Reshaping a minibinder for a Streptomyces winged helix protein

A glutamate on one of the target's helices accepts hydrogen bonds from both the backbone and a side chain of our starting binder. Beside it lie hydrophobic residues and the exposed edge of a strand. The target is a winged helix domain-containing protein from Streptomyces, possibly just one domain of it, and the binder is a helical design of 64 residues.

Target: MRARNTKRTLLARYRAAMDGQAVGRMVPSLPYIDGVPVDGGLRVRLTTARAVLEVGEDAVTLSAAGSTFVFAPAAEAVLRPLVDGRTVDLAALAGMAGLALEDVAGLVQELVAGQAATVGSLL

Starting binder: QSFKEMNLEFAREFAALFRAEGYPRLARRAERAYREVEASTNPIASRGANRLYRTVAEYMRLTQ

Predicted starting complex, target first:
């Protein structure tokens, strides 16, 4: 039986859905901090080699560069190559994940805003 | 339950909790997160989901 929405249950439900921890250090991600264009040729890599991806039932949680991010489970296919240290263009990430390019760009925008990813056409 | 629906539900519940416990600033942040999730068309990521995460994390630090 599922627990009701009491205070303690709410926090426990949220933690279970979002399970993650922060590890890493900052690397600047200049010209794209205010917006990642929907451009398939833009390349992406994480700013740290020590990112942790935790896959939960209802979300995936990325801990990187001192920040924690939460995404839908389908985001794992975008995040895993990056966590493995690869530099990959957005079109390739979208293709590997079976996701729309604009959705991948939006995910990467969250990472750039939290300084967990760097982007550029010349990476 | 979709990622969007899950975050909408959590944002609403936390906003109510924060107001009931006397944390109106955190409640307003959760309400903003709700609106950001609601407005988003991205099925896998939203600024609102991350805003909610940070807001709950702050609440936990304040109440430890």
């Amino acid at each position: 039986m599922r627990a009701r929405n009491t205070k303690r249950t709410l926090l426990a439900r949220y933690r279970a859905a979002m399970d993650g921890q922060a590890v890493g250090r900052m690397v600047p991600s200049l010209p794209y901090i205010d917006g990642v264009p929907v451009d398939g040729g833009l390349r992406v890599r994480l700013t740290t080699a020590r990112a942790v991806l935790e896959v939960g039932e209802d979300a995936v949680t990325l801990s990187a560069a001192g920040s924690t991010f939460v995404f839908a489970p389908a985001a794992e296919a975008v995040l895993r190559p990056l966590v493995d240290g690869r530099t990959v263009d957005l079109a390739a990430l979208a293709g590997m994940a079976g996701l729309a390019l604009e959705d991948v760009a939006g995910l990467v925008q969250e990472l750039v805003a939290g300084q967990a990813a760097t982007v550029g056409s010349l990476l | 339950q979709s990622f969007k629906e899950m975050n909408l539900e959590f944002a609403r519940e936390f906003a109510a909790l924060f107001r009931a416990e006397g944390y109106p600033r955190l409640a307003r942040r959760a309400e903003r997160a709700y609106r950001e999730v609601e407005a988003s068309t991205n099925p896998i990521a939203s600024r609102g989901a991350n805003r909610l995460y940070r807001t709950v994390a702050e609440y936990m630090r304040l109440t430890q």

Every structure here is computed, and every effect on binding is a model's verdict on the interface rather than a measurement.

At the outset, the binder's loop from N42 to A45 lies against target F71, A72, D103 and L107, and its third helix begins next to that glutamate, E110. Its first and third helices also meet the target's N-terminal stretch, from K7 to M18.

Round 1. N50V and V56Y arrive together in the binder's third helix. N50 rests on target F69 and hydrogen bonds to E110 and the backbone of V70, while V56 touches target Y14. It would seem that the pair leaves predicted affinity about where it was, and neither replacement is kept. The binder shifts: V50 only grazes target L30, Y56 lies against target L11, Y14 and R15, and binder F3 moves to target M18 and Q21. The new packing may offset the lost hydrogen bonds.

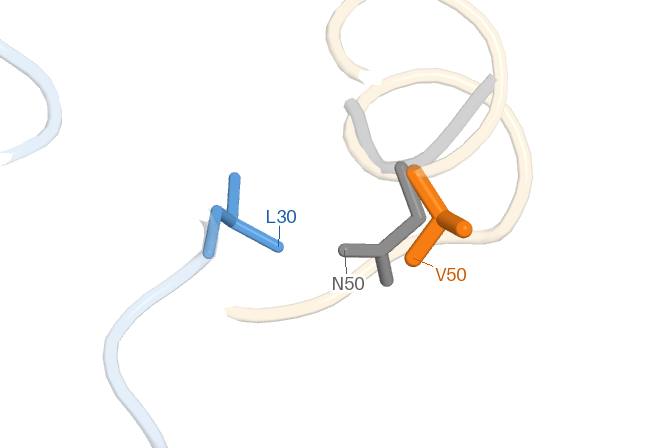
N50V near target L30, with the old binder laid onto the new pose, the old side chain gray, the new one orange and target residues blue. These views use one predicted model apiece and draw its polar contacts as dashes; the text counts only contacts that most of the models share.

Round 2. M60I alters a third-helix methionine that leans on target L11 and R15. Assuming the binder acquires it, the complex is expected to be less stable, so M60 stays. The model cannot place the variant with confidence. A stiff, branched isoleucine may fit this spot less readily than a flexible methionine.

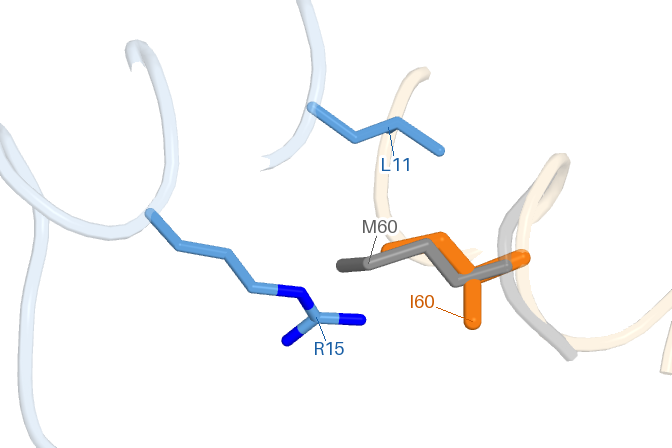
M60I with target L11 and R15.

Round 3. A45I enlarges a loop residue nestled against target F71 and L107. Set against the running best, its predicted binding is judged worse, and it is dropped. No reliable pose emerges. The likely reason is space, since a spot that suits a methyl group may not take isoleucine without pushing the loop away.

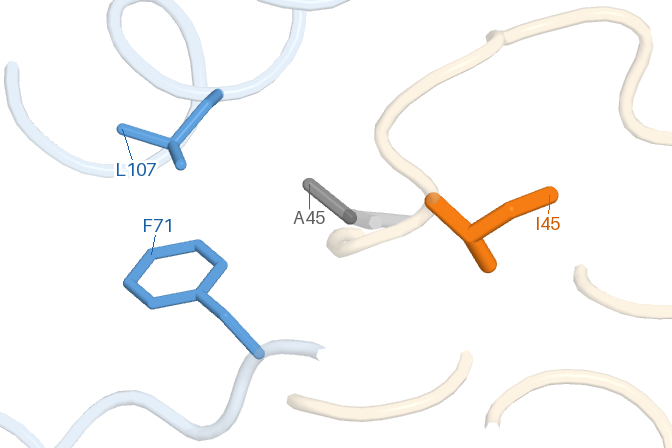
A45I laid onto the earlier pose, with target F71 and L107.

Round 4. F3K and L17V both fall in the first helix, where F3 covers target V70, F71 and A72, and L17 touches target K7. Carrying both, the binder is predicted to be impaired in binding, and both are discarded. Its placement becomes uncertain. Trading an aromatic ring for a charge on a hydrophobic patch is a plausible cost, but the shorter valine could also contribute.

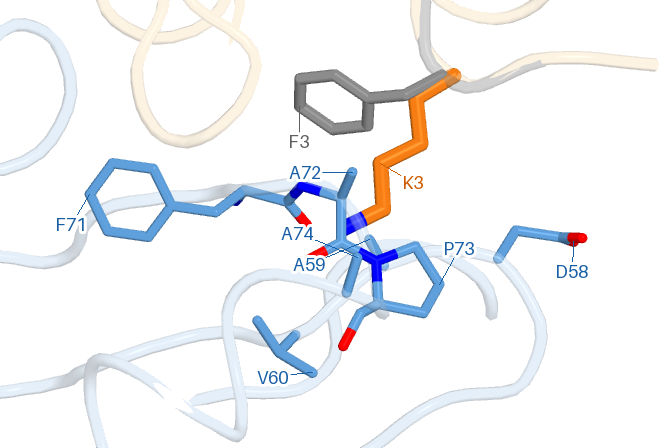
F3K laid onto the earlier pose, with target D58 to V60 and F71 to A74.

Round 5. E9D shortens a first-helix glutamate that has no lasting contact with the target. Predicted affinity seems to stay where it was, and E9 remains. The aspartate also keeps clear of the target, so a neutral result makes sense.

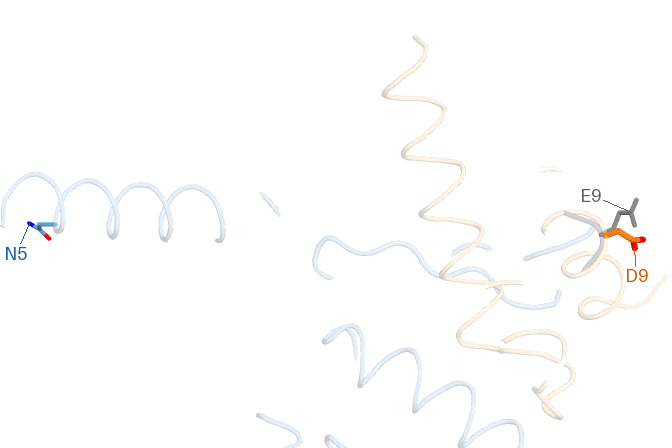
E9D with target N5.

Round 6. L52R puts a positive charge on the third helix, where leucine rests against target Y14. With it, the modelled complex becomes more stable, and this variant is the new running best. R52 still lies against Y14 and adds a hydrogen bond to it, which may explain the gain. Its neighbors adjust too: binder Y53 lets go of target Y14, M60 picks it up, and M6 reaches target M18.

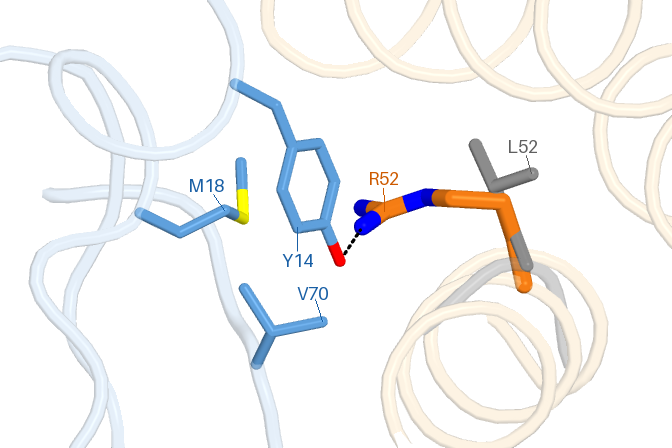
L52R with target Y14, M18 and V70.

Round 7. Y53K replaces the next residue along, whose ring spans target M18, T68 and V70. Its computed binding is judged far worse than that of the running best, and the tyrosine stays. The model finds no convincing pose. Losing the broad ring could matter, as could putting a second positive charge right beside binder R52.

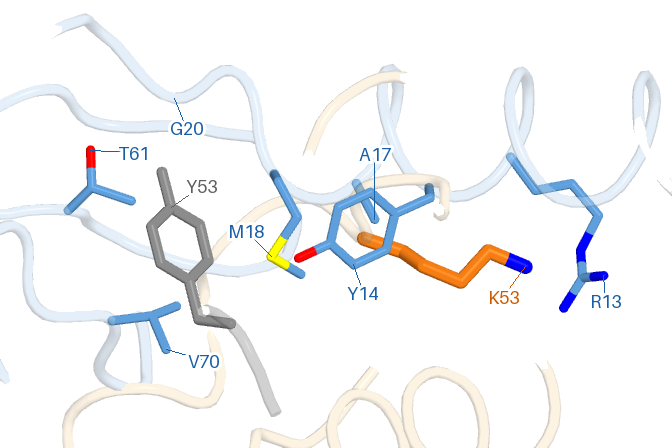
Y53K laid onto the earlier pose, with target R13, Y14, A17, M18, G20, T61 and V70.

Round 8. F14K swaps out a first-helix phenylalanine that sits against target L10, L11 and Y14. Carrying it, the binder is severely impaired in predicted binding, so it is not kept. There is no trustworthy pose to inspect. This particular design may lean on its hydrophobic contact with the target's N-terminal stretch.

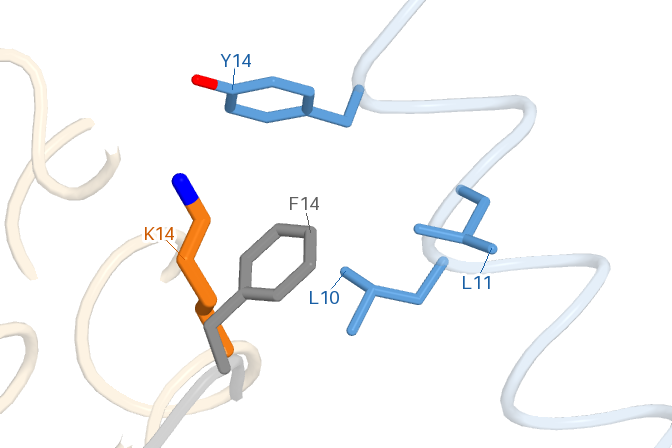
F14K laid onto the earlier pose, with target L10, L11 and Y14.

Round 9. R47K changes the start of the third helix, where the arginine currently forms a salt bridge with target E110. It would seem to leave predicted affinity higher, and K47 joins R52 in the running best. The lysine holds E110 through a backbone hydrogen bond instead, and binder M60 regains target L11. A less bulky side chain may seat the helix more comfortably, though the contacts alone do not explain the gain.

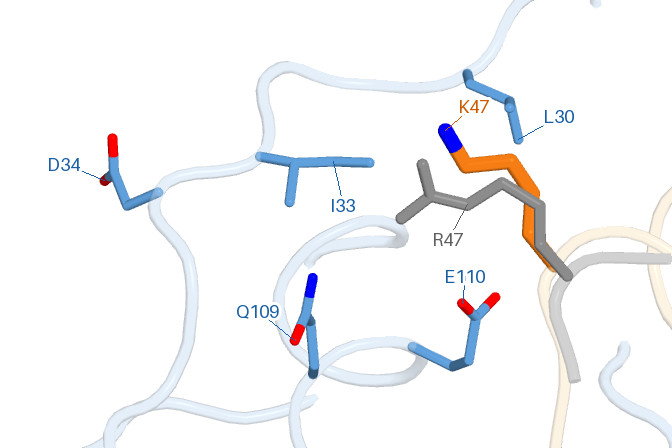
R47K with target L30, I33, D34, Q109 and E110.

Round 10. Y53K returns, now alongside K47 and R52, with the tyrosine lying over target M18, T61, T68 and V70. The complex is expected to be far less stable, and the running best stands. Once again the binder cannot be placed reliably, so K47 alone does not appear to make lysine acceptable here.

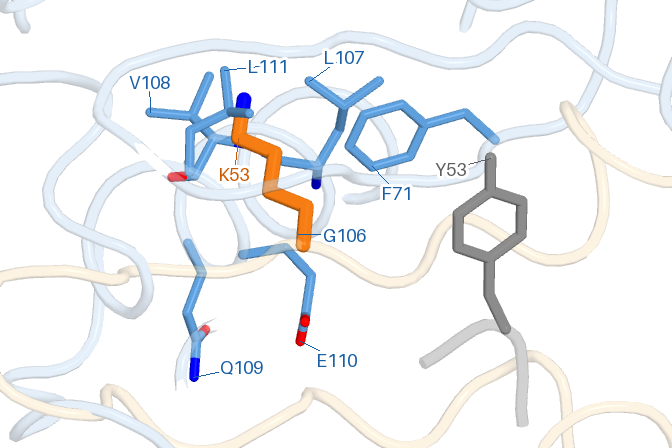
Y53K laid onto the earlier pose, with target F71 and G106 to L111.

Round 11. R52L and Y53K come as a pair, removing the arginine bonded to target Y14 and the ring over target M18, T61, T68 and V70. Predicted binding is judged better, and both are carried forward. L52 rests on Y14, while K53 lies along target T68, F69 and V70, hydrogen bonds to the backbone of M18 and forms a salt bridge with D19. Only position 52 separates this variant from that of round 10, so K53 apparently works beside leucine but not arginine, perhaps because adjacent positive charges interfere.

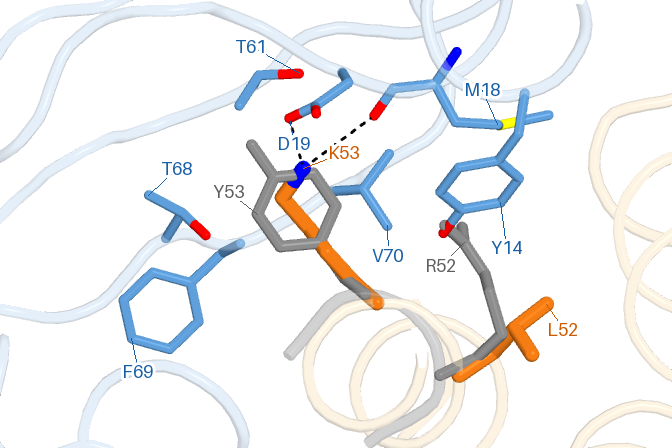
R52L and Y53K with target Y14, M18, D19, T61, T68, F69 and V70.

Round 12. K53A trims that lysine, with its links to target M18 and D19 and its contact along T68 to V70, down to a methyl group. The binder is heavily impaired in computed binding, and K53 is retained. No dependable pose remains. Tyrosine and lysine can both reach the target's strand from here, and alanine is probably too short.

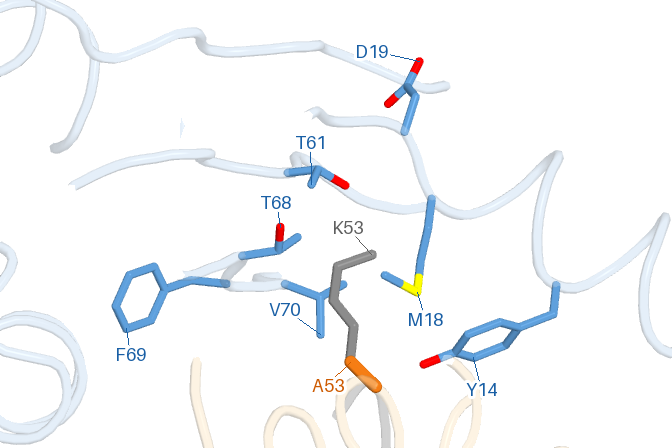
K53A with target Y14, M18, D19, T61, T68, F69 and V70.

Round 13. E21D shortens a first-helix glutamate that touches target K7 and forms a salt bridge with it. Predicted affinity appears essentially unchanged, so E21 stays. The aspartate has no lasting hold on the target, which suggests that the bridge adds little.

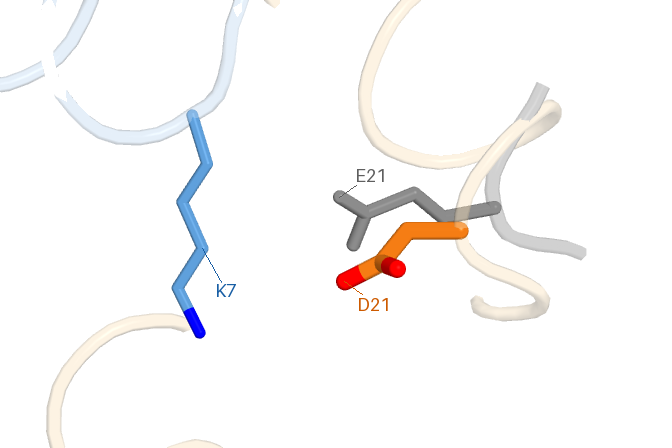
E21D with target K7.

Round 14. F14K comes up again, this time in a binder with K47, L52 and K53, where the phenylalanine still meets target L10, L11 and Y14. The complex is predicted to be far more stable, and this becomes the running best. K14 makes no persistent target contact, the pose shifts, and binder F3 and M6 leave target M18. The reversal from round 8 must involve the changes at positions 47, 52 and 53. Perhaps they let the binder settle better once it releases the N-terminal stretch, but no new contact accounts for it.

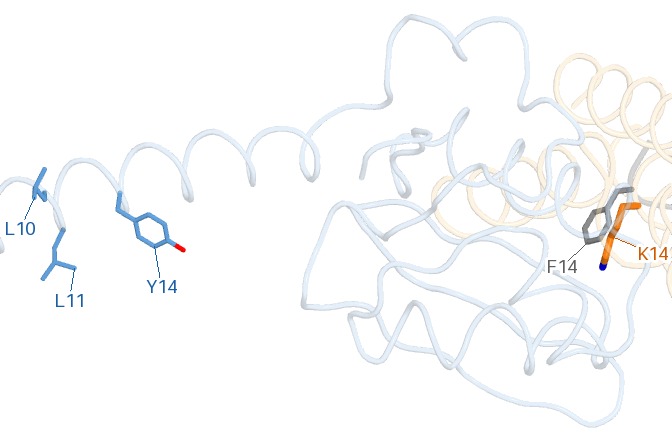
F14K with target L10, L11 and Y14.

Round 15. K47R restores the original arginine where the lysine's backbone hydrogen bonds to target E110. Against the running best, its modelled binding is judged far worse, and K47 stays. The pose is left in doubt. As in round 9, lysine outranks arginine despite the same charge, pointing to size or shape as the likely difference.

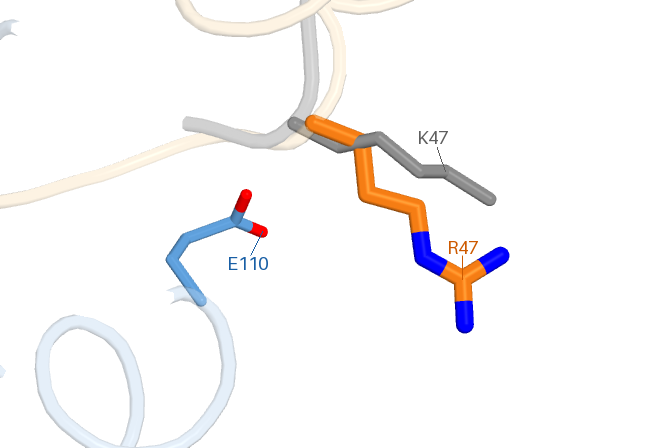
K47R laid onto the earlier pose, with target E110.

Round 16. K47H and M60E alter opposite ends of the third helix. K47 has its backbone bond to target E110, while M60 by now has no stable target contact. Carrying both, the binder is improved in predicted binding, and both are kept. H47 preserves the backbone bond, adds a side-chain hydrogen bond and nestles against E110, while E60 stays off the target. The histidine offers the more visible explanation, but neither replacement is tested alone.

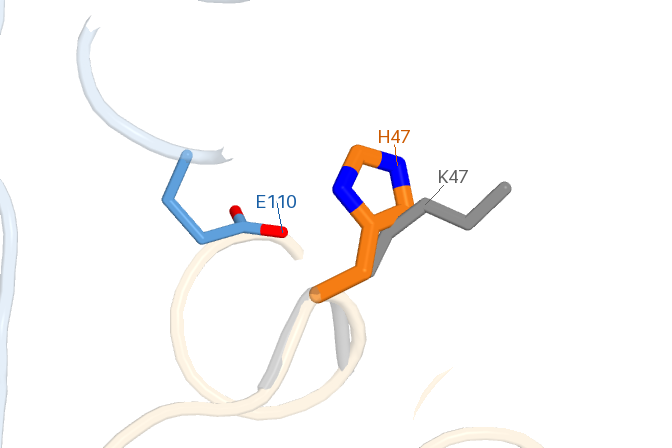
K47H with target E110.

That last variant is the overall best, with a confidently modelled interface and far better predicted binding than the start. It carries F14K, R47H, Y53K and M60E, with position 52 back at leucine.

Final binder: QSFKEMNLEFAREKAALFRAEGYPRLARRAERAYREVEASTNPIASHGANRLKRTVAEYERLTQ

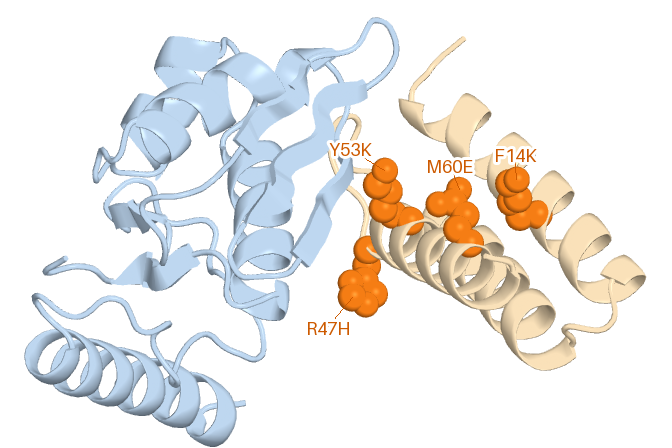
The final complex, with the target pale blue, the binder pale orange and the side chains that differ from the start as orange spheres.

What does this target want? The predictions favor a compact grip on its strand from T68 to F71, the adjoining A72, and the helix bearing D103, L107 and E110. In the binder's loop, N42 and P43 meet target D103, while the hydrophobic I44 fits among target A72, A75, L99 and L107 and bonds backbone to backbone with A72. Binder F3 supplies a ring over target V70 to A72, M6 touches target D58, and N50 bonds to target V70 and E110, though round 1 suggests another pose can manage without it.

The predictions also favor a small residue at binder position 45, histidine or lysine at 47 facing target E110, and a long side chain at 53 that reaches target T68 and V70. They argue against isoleucine at 45, arginine at 47, alanine at 53, and R52 paired with K53. The final design has no lasting contact with the target's N-terminal stretch, and lysine at binder position 14 is favored only once the third helix has changed.